# Antibody replacements against a head-closure protein

The target was the head-closure protein of an unclassified Caudoviricetes virus.

Target (residues unprefixed): MGNLYTSSFTVWPAGVTDPNYGDIIYNAPTVFKGLFRQGGNLKLTDPKGQEFLPTSTFWSNLEVIAGELFTPNNGDLILRGDHRSADNPASLGAQQIRGQTIEDNSMFGEPVDYIFGTK

Starting Fv (heavy chain H:, light chain L:, each numbered sequentially): VH: EVQLVESGGGLVQPGGSLRLSCAASGFTVSDYYMHWVRQAPGKGLEWVASINPYRGGTSYADSVKGRFTISADTSKNTAYLQMNSLRAEDTAVYYCARTAGPVGNIYEYGYAFAYWGQGTLVTVSS VL: DIQMTQSPSSLSASVGDRVTITCRASQSIDSFLAWYQQKPGKAPKLLIYSASTLQSGVPSRFSGSRSGTDFTLTISSLQPEDFATYYCQQKLGLSSNLTFGQGTKVEIK

Predicted structure:
Amino acid sequence: MGNLYTSSFTVWPAGVTDPNYGDIIYNAPTVFKGLFRQGGNLKLTDPKGQEFLPTSTFWSNLEVIAGELFTPNNGDLILRGDHRSADNPASLGAQQIRGQTIEDNSMFGEPVDYIFGTK
Amino acid sequence: EVQLVESGGGLVQPGGSLRLSCAASGFTVSDYYMHWVRQAPGKGLEWVASINPYRGGTSYADSVKGRFTISADTSKNTAYLQMNSLRAEDTAVYYCARTAGPVGNIYEYGYAFAYWGQGTLVTVSS
Amino acid sequence: DIQMTQSPSSLSASVGDRVTITCRASQSIDSFLAWYQQKPGKAPKLLIYSASTLQSGVPSRFSGSRSGTDFTLTISSLQPEDFATYYCQQKLGLSSNLTFGQGTKVEIK
Repeated sequence: MGNLYTSSFTVWPAGVTDPNYGDIIYNAPTVFKGLFRQGGNLKLTDPKGQEFLPTSTFWSNLEVIAGELFTPNNGDLILRGDHRSADNPASLGAQQIRGQTIEDNSMFGEPVDYIFGTK
Repeated sequence: EVQLVESGGGLVQPGGSLRLSCAASGFTVSDYYMHWVRQAPGKGLEWVASINPYRGGTSYADSVKGRFTISADTSKNTAYLQMNSLRAEDTAVYYCARTAGPVGNIYEYGYAFAYWGQGTLVTVSS
Repeated sequence: DIQMTQSPSSLSASVGDRVTITCRASQSIDSFLAWYQQKPGKAPKLLIYSASTLQSGVPSRFSGSRSGTDFTLTISSLQPEDFATYYCQQKLGLSSNLTFGQGTKVEIK
């Protein structure tokens, strides 16, 4: 029945920390085809090993709509929708990815889901 | 509390159709894999179909491919099994089942069926 | 497809006995195996998932183990409520269907 990912989200990869101000400098974004969910029962684990329930999750097989392919990681900024031209993603409500996992869809003959969660 | 209630079973002639329903409560259907398992009288358990209701992916046993369709309606919190071209060997109690863990936690829980409905009997006889 | 061979098909045992039921997979399934109990006229009840993890609310006399492609359900001291039929269940990978074993009926001696 075709593509199960019917929406998009934008990810800005974390770059270097600004030596003068301590802020993370984010690199050019990539827009991925995927799905967005709020709430649910999916638990993720943050980099300190602590379990949490994400307020939002973003699901994708990493098909790129715009930008360069990369694998999003904890600390990257993420936001629902296509924001490839945004100047200030944090002011738009972009949140850091705080946990991630992979779901095997082989039972259904489908690609792996990459799942990213925000607090 | 999690509950699954099947309905729609009955007597049907060979070649006929039935639609089974699995009404869910205590959880949101789109968060969990849903399954149908059948058991012919005096026989063991046979997996029939599964759905990932979040992505919409489906999987079927070879014995039912092309004849049965699993689906879910999140607005009604209900899973369905549409059974077409029914045969005598489809006679069974049909259970719906839900996995132990949600979609996204498959590596922790697998496809273990933690919750089952009471079953609904389908009899295919002329 | 992965074949599951469950043995024995039936057994007779007394209250207090140690009971062992085995499922063998035709190829590796890692630990993706579950055990169920079913009483007549009732839906199956999950006992163990991921080969050895006890489901919530299941008595500790039930345990599961794995050795390669051999999986074992053990009841350390059989109780009257344990007389039932037991099934294993596997699911692994893109190329395999979800499969139940044939069942093992545990009867009172």

All structures and outcomes here were computed, not measured.

## Round 1: H:P102W + H:N105F + L:L98I

In CDR-H3, H:P102 grazed N41 and L42, and H:N105 grazed L42, K43 and E103; L:L98 in CDR-L3 rested against M107. The replacements were predicted to be very harmful. No reliable pose emerged, perhaps because the aromatic rings crowded the loop around L42.

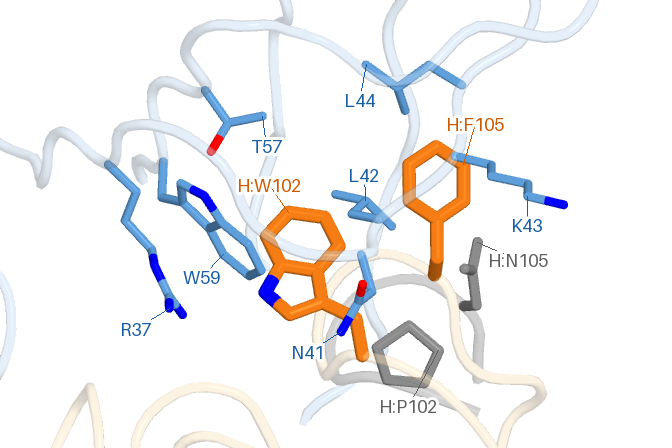
H:N105F and H:P102W overlaid on the earlier pose near N41, L42 and K43, with old side chains gray, new ones orange and target residues blue. In every panel, a dashed line is a polar contact in that particular model; some don't hold up in repeat predictions, and the text doesn't count them.

## Round 2: H:D31E + H:Y33H + H:Y107R

In CDR-H1, H:D31 formed a salt bridge with R37, while H:Y33 hydrogen-bonded to E103 and lay against it and F108. H:Y107 in CDR-H3 touched D104.

Predicted to be helpful, this set became the best design so far. H:E31 hydrogen-bonded to N41 instead, H:H33 kept only F108, and H:R107 skimmed T101, I102 and E103. Arginine may suit this acidic neighborhood, but the contacts did not explain the gain.

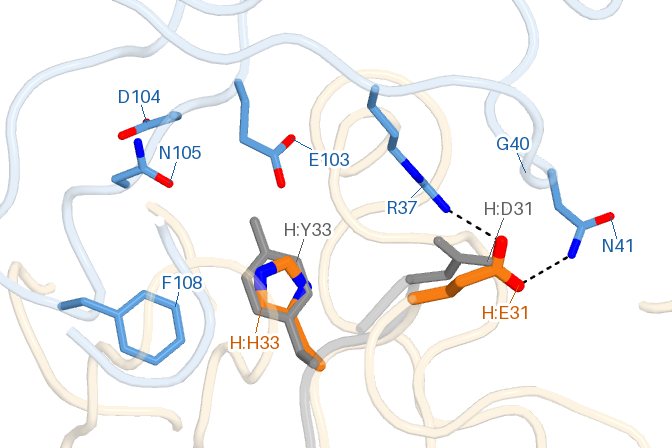
H:Y33H and H:D31E with R37, N41, E103 and F108.

## Round 3: L:S95A + L:S96D

Both CDR-L3 serines lightly touched S106 and M107. The prediction was that replacing them would be very harmful. The binder had no dependable placement, a loss that such faint contacts did not explain.

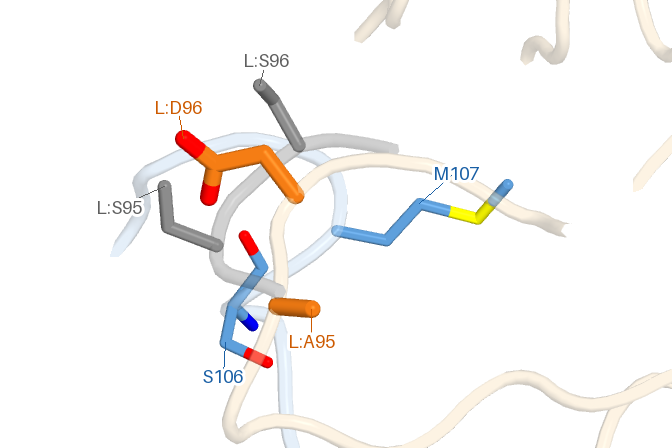
L:S95A and L:S96D beside S106 and M107.

## Round 4: H:Y54D + H:P102D

H:Y54 in CDR-H2 covered L35, R37 and W59, and H:P102 leaned on N41 and L42. This pair was predicted to be severely harmful. Docking became uncertain, plausibly because aspartate covers a largely nonpolar patch poorly, even with R37 nearby.

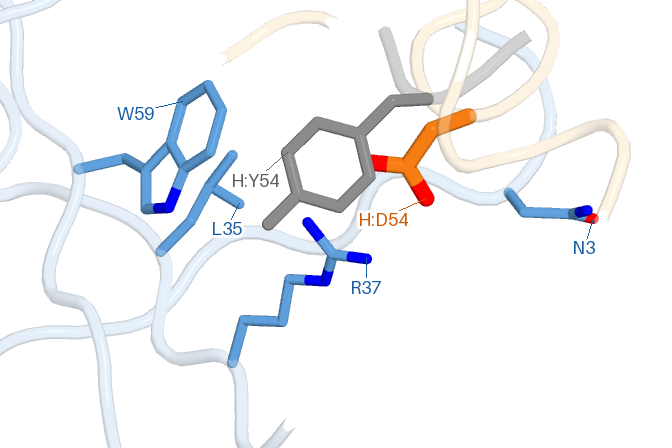
H:Y54D superimposed on the earlier pose by L35, R37 and W59.

## Round 5: H:E31D + H:N52F + H:S59E

H:E31 hydrogen-bonded to N41. In CDR-H2, H:N52 touched F108, and H:S59 nestled against M107 and F108, bonding to the M107 backbone. Together the replacements were predicted to be very harmful. The pose was unresolved; since aspartate had fitted at H:31 originally, crowding around F108 seemed the likelier cause.

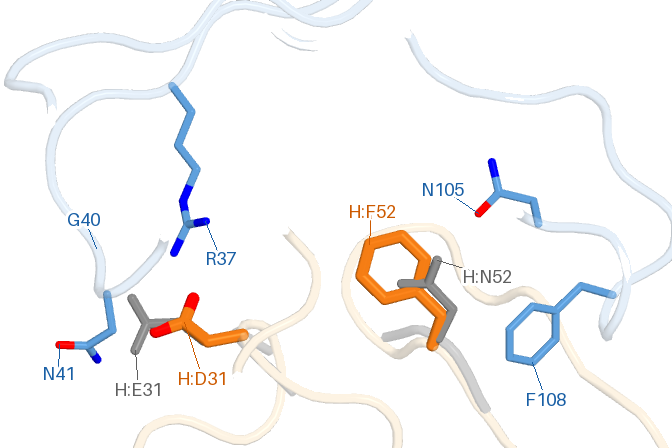
H:E31D and H:N52F overlaid on the earlier pose near R37, N41 and F108.

## Round 6: H:H33Y + H:Y54W

H:H33 touched F108, and H:Y54 lay across L35, R37 and W59. The pair was predicted to be helpful and was carried forward.

H:Y33 regained its hydrogen bond to E103, H:W54 extended the existing contacts to F36, and H:R55 settled against Y5. The restored hydroxyl, the broader ring or both could have accounted for the gain.

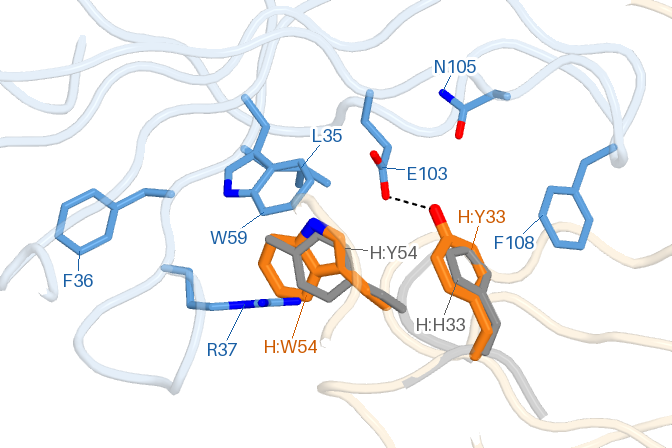
H:Y54W and H:H33Y among L35, F36, R37, W59, E103 and F108.

## Round 7: H:W54K + H:P102R

H:W54 spanned L35, F36, R37 and W59, while H:P102 met N41 and L42. Introducing these basic residues was predicted to be highly harmful. No convincing complex formed, possibly because aromatic packing was lost and positive charge approached R37.

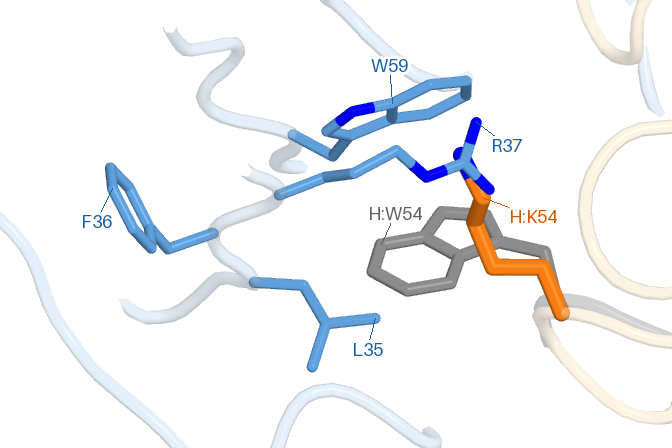
H:W54K placed on the earlier pose beside L35, F36, R37 and W59.

## Round 8: H:S59D + H:R107L + H:Y111F

H:S59 held the M107 backbone and touched F108, H:R107 skimmed T101 through E103, and H:Y111 in CDR-H3 pressed against M107. The combination was predicted to be very harmful. The pose was unreliable; a carboxylate against nonpolar M107 and F108 was one possible cause.

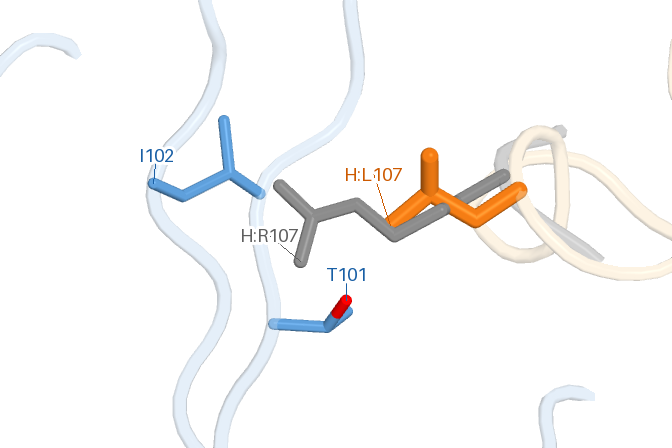
H:R107L overlaid on the earlier pose near T101 and I102.

## Round 9: H:E31D + H:G57S

H:E31 touched G40 and hydrogen-bonded to N41; H:G57 in CDR-H2 only brushed M1, F108 and E110. These replacements were predicted to be helpful, giving a new best design so far.

H:D31 recovered the R37 salt bridge while keeping N41, and H:S57 met F108 and hydrogen-bonded to E110. Elsewhere, H:S30 bonded to R37, H:N105 reached L42 and L:K91 bonded to S106, while H:S50 lost M107, H:N52 loosened from F108 and H:R55 left Y5. Better polar pairing probably outweighed the lost packing, though neither replacement was tested alone.

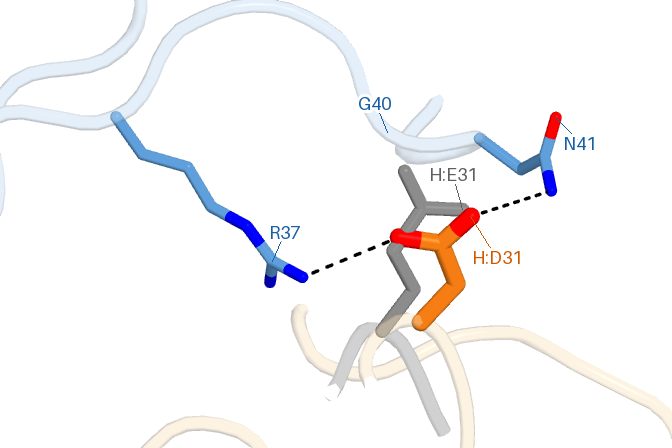
H:E31D with R37, G40 and N41.

## Round 10: H:N105I + H:E108Y + L:G93V

H:N105 touched L42 and bonded to the K43 backbone, H:E108 in CDR-H3 grazed T101, and the L:G93 backbone in CDR-L3 bonded to S106. The trio was predicted to be severely harmful. No trustworthy pose remained. Isoleucine lacks asparagine's hydrogen-bonding group, and valine may have strained a turn suited to glycine.

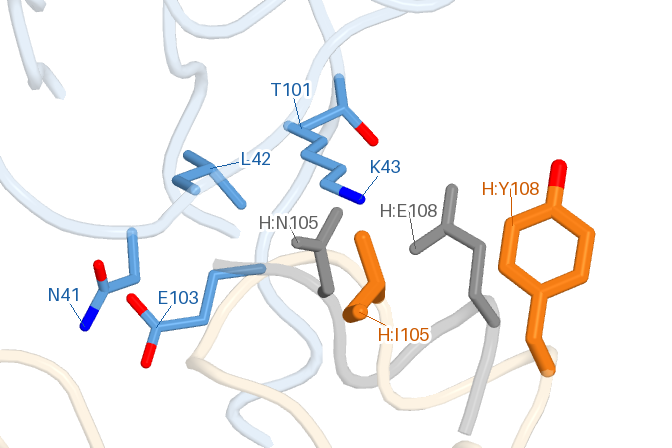
H:N105I and H:E108Y near L42, K43 and T101.

## Round 11: H:N52Y + H:S59W + L:K91Y

H:N52 brushed F108, H:S59 sat against M107 and F108, and L:K91 in CDR-L3 touched M107 and bonded to S106. Making them all aromatic was predicted to be very harmful. The binding mode was uncertain, perhaps because the space around M107 and F108 was already filled.

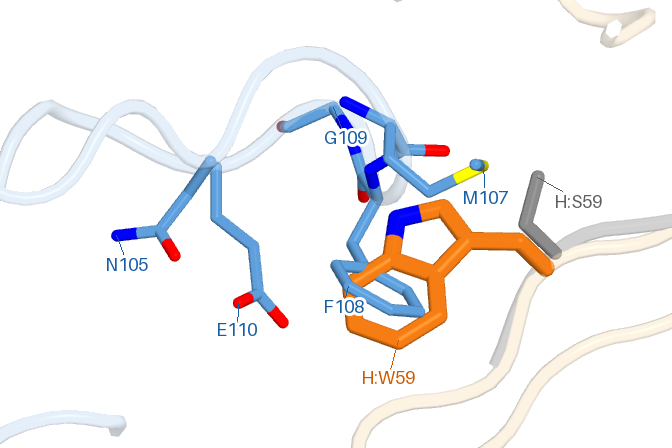
H:S59W superimposed on the earlier pose by M107 and F108.

## Round 12: H:P102H + H:I106S + L:K91Y

H:P102 touched N41, H:I106 in CDR-H3 met E103 through packing and a backbone hydrogen bond, and L:K91 engaged S106 and M107. This set was predicted to be harmful.

H:H102 touched N41 and L42 and bonded to their backbones, H:S106 traded packing for another hydrogen bond to E103, and H:S50 regained M107. L:Y91, however, made no lasting contact. The new bonds apparently did not repay what lysine and isoleucine had supplied.

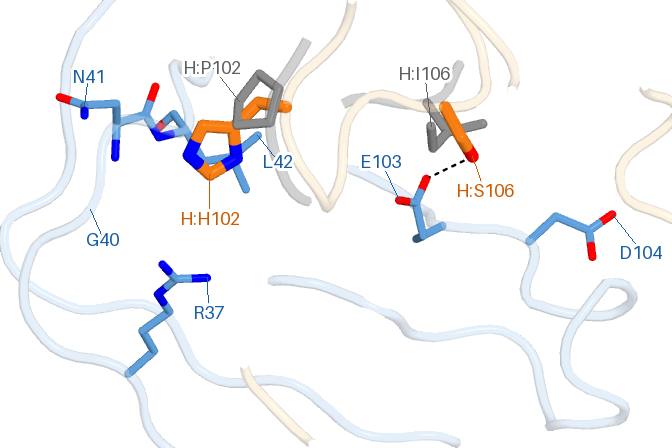
H:P102H and H:I106S with N41, L42 and E103.

## Round 13: H:S59F + H:Y111V

H:S59 and H:Y111 both flanked M107, the serine also bonding to its backbone. Their replacement was predicted to be highly harmful. No credible pose was found; phenylalanine may have crowded M107 while valine left it less covered.

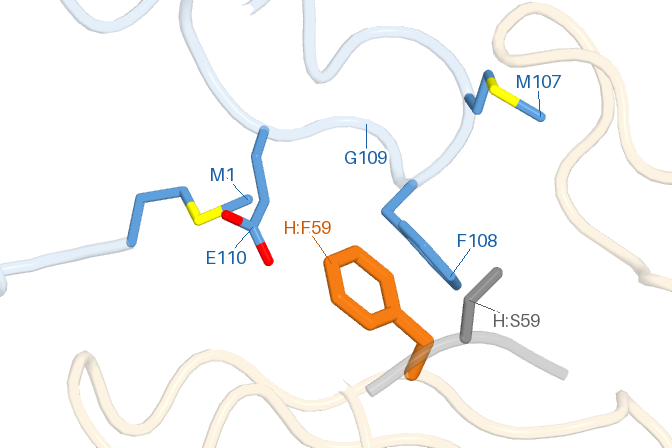
H:S59F beside M107 and F108.

## Round 14: H:G56D + H:N105T + L:K91S

H:G56 in CDR-H2 had no persistent contact, H:N105 engaged L42 and K43, and L:K91 engaged S106 and M107. Together these were predicted to be harmful.

H:D56 and L:S91 stayed clear of the target, H:T105 made only a backbone bond to E103, and L:G93 lost S106. New contacts from H:S30 to R37, H:Y111 to F108 and L:S96 to M107 apparently failed to compensate.

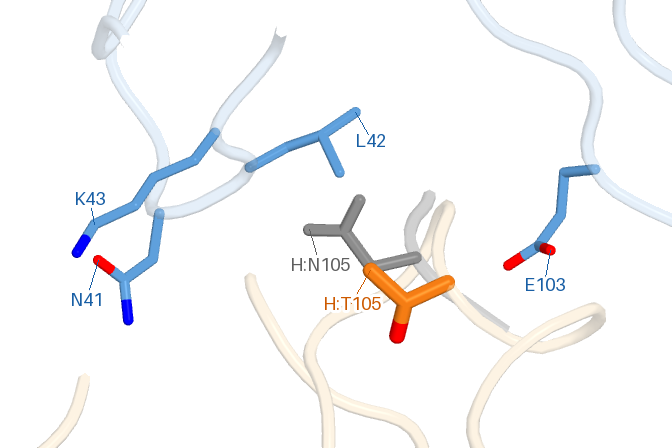
H:N105T near L42, K43 and E103.

## What the predictions favored

The round 9 design was best overall, with a confidently modelled interface predicted to be far better than the starting one. Its net replacements were H:Y54W + H:G57S + H:Y107R.

Final Fv: VH: EVQLVESGGGLVQPGGSLRLSCAASGFTVSDYYMHWVRQAPGKGLEWVASINPWRGSTSYADSVKGRFTISADTSKNTAYLQMNSLRAEDTAVYYCARTAGPVGNIREYGYAFAYWGQGTLVTVSS VL: DIQMTQSPSSLSASVGDRVTITCRASQSIDSFLAWYQQKPGKAPKLLIYSASTLQSGVPSRFSGSRSGTDFTLTISSLQPEDFATYYCQQKLGLSSNLTFGQGTKVEIK

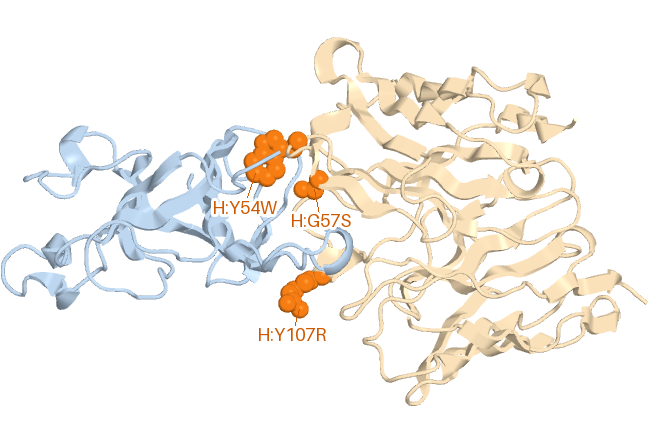
The final complex, with the target pale blue, the binder pale orange and side chains differing from the start as orange spheres.

The predictions favored enclosing M107 and F108 with H:Y33, H:W47, H:Y111 and L:L98, alongside small serines at H:50, H:57 and H:59. They also favored a broad aromatic at H:54 over L35, R37 and W59.

Polar partners completed the preferred interface: H:D31 for R37 and N41, H:R55 for E110 and D113, H:N105 for the K43 backbone, and L:K91 and L:G93 for S106. E103 was held by H:Y33 and the CDR-H3 backbone.

The predictions argued against charge at H:54, acids or aromatics at H:59, aromatics at H:52, and replacing H:P102, H:N105 or L:K91. Every round combined replacements, so these single-position lessons remained inferences.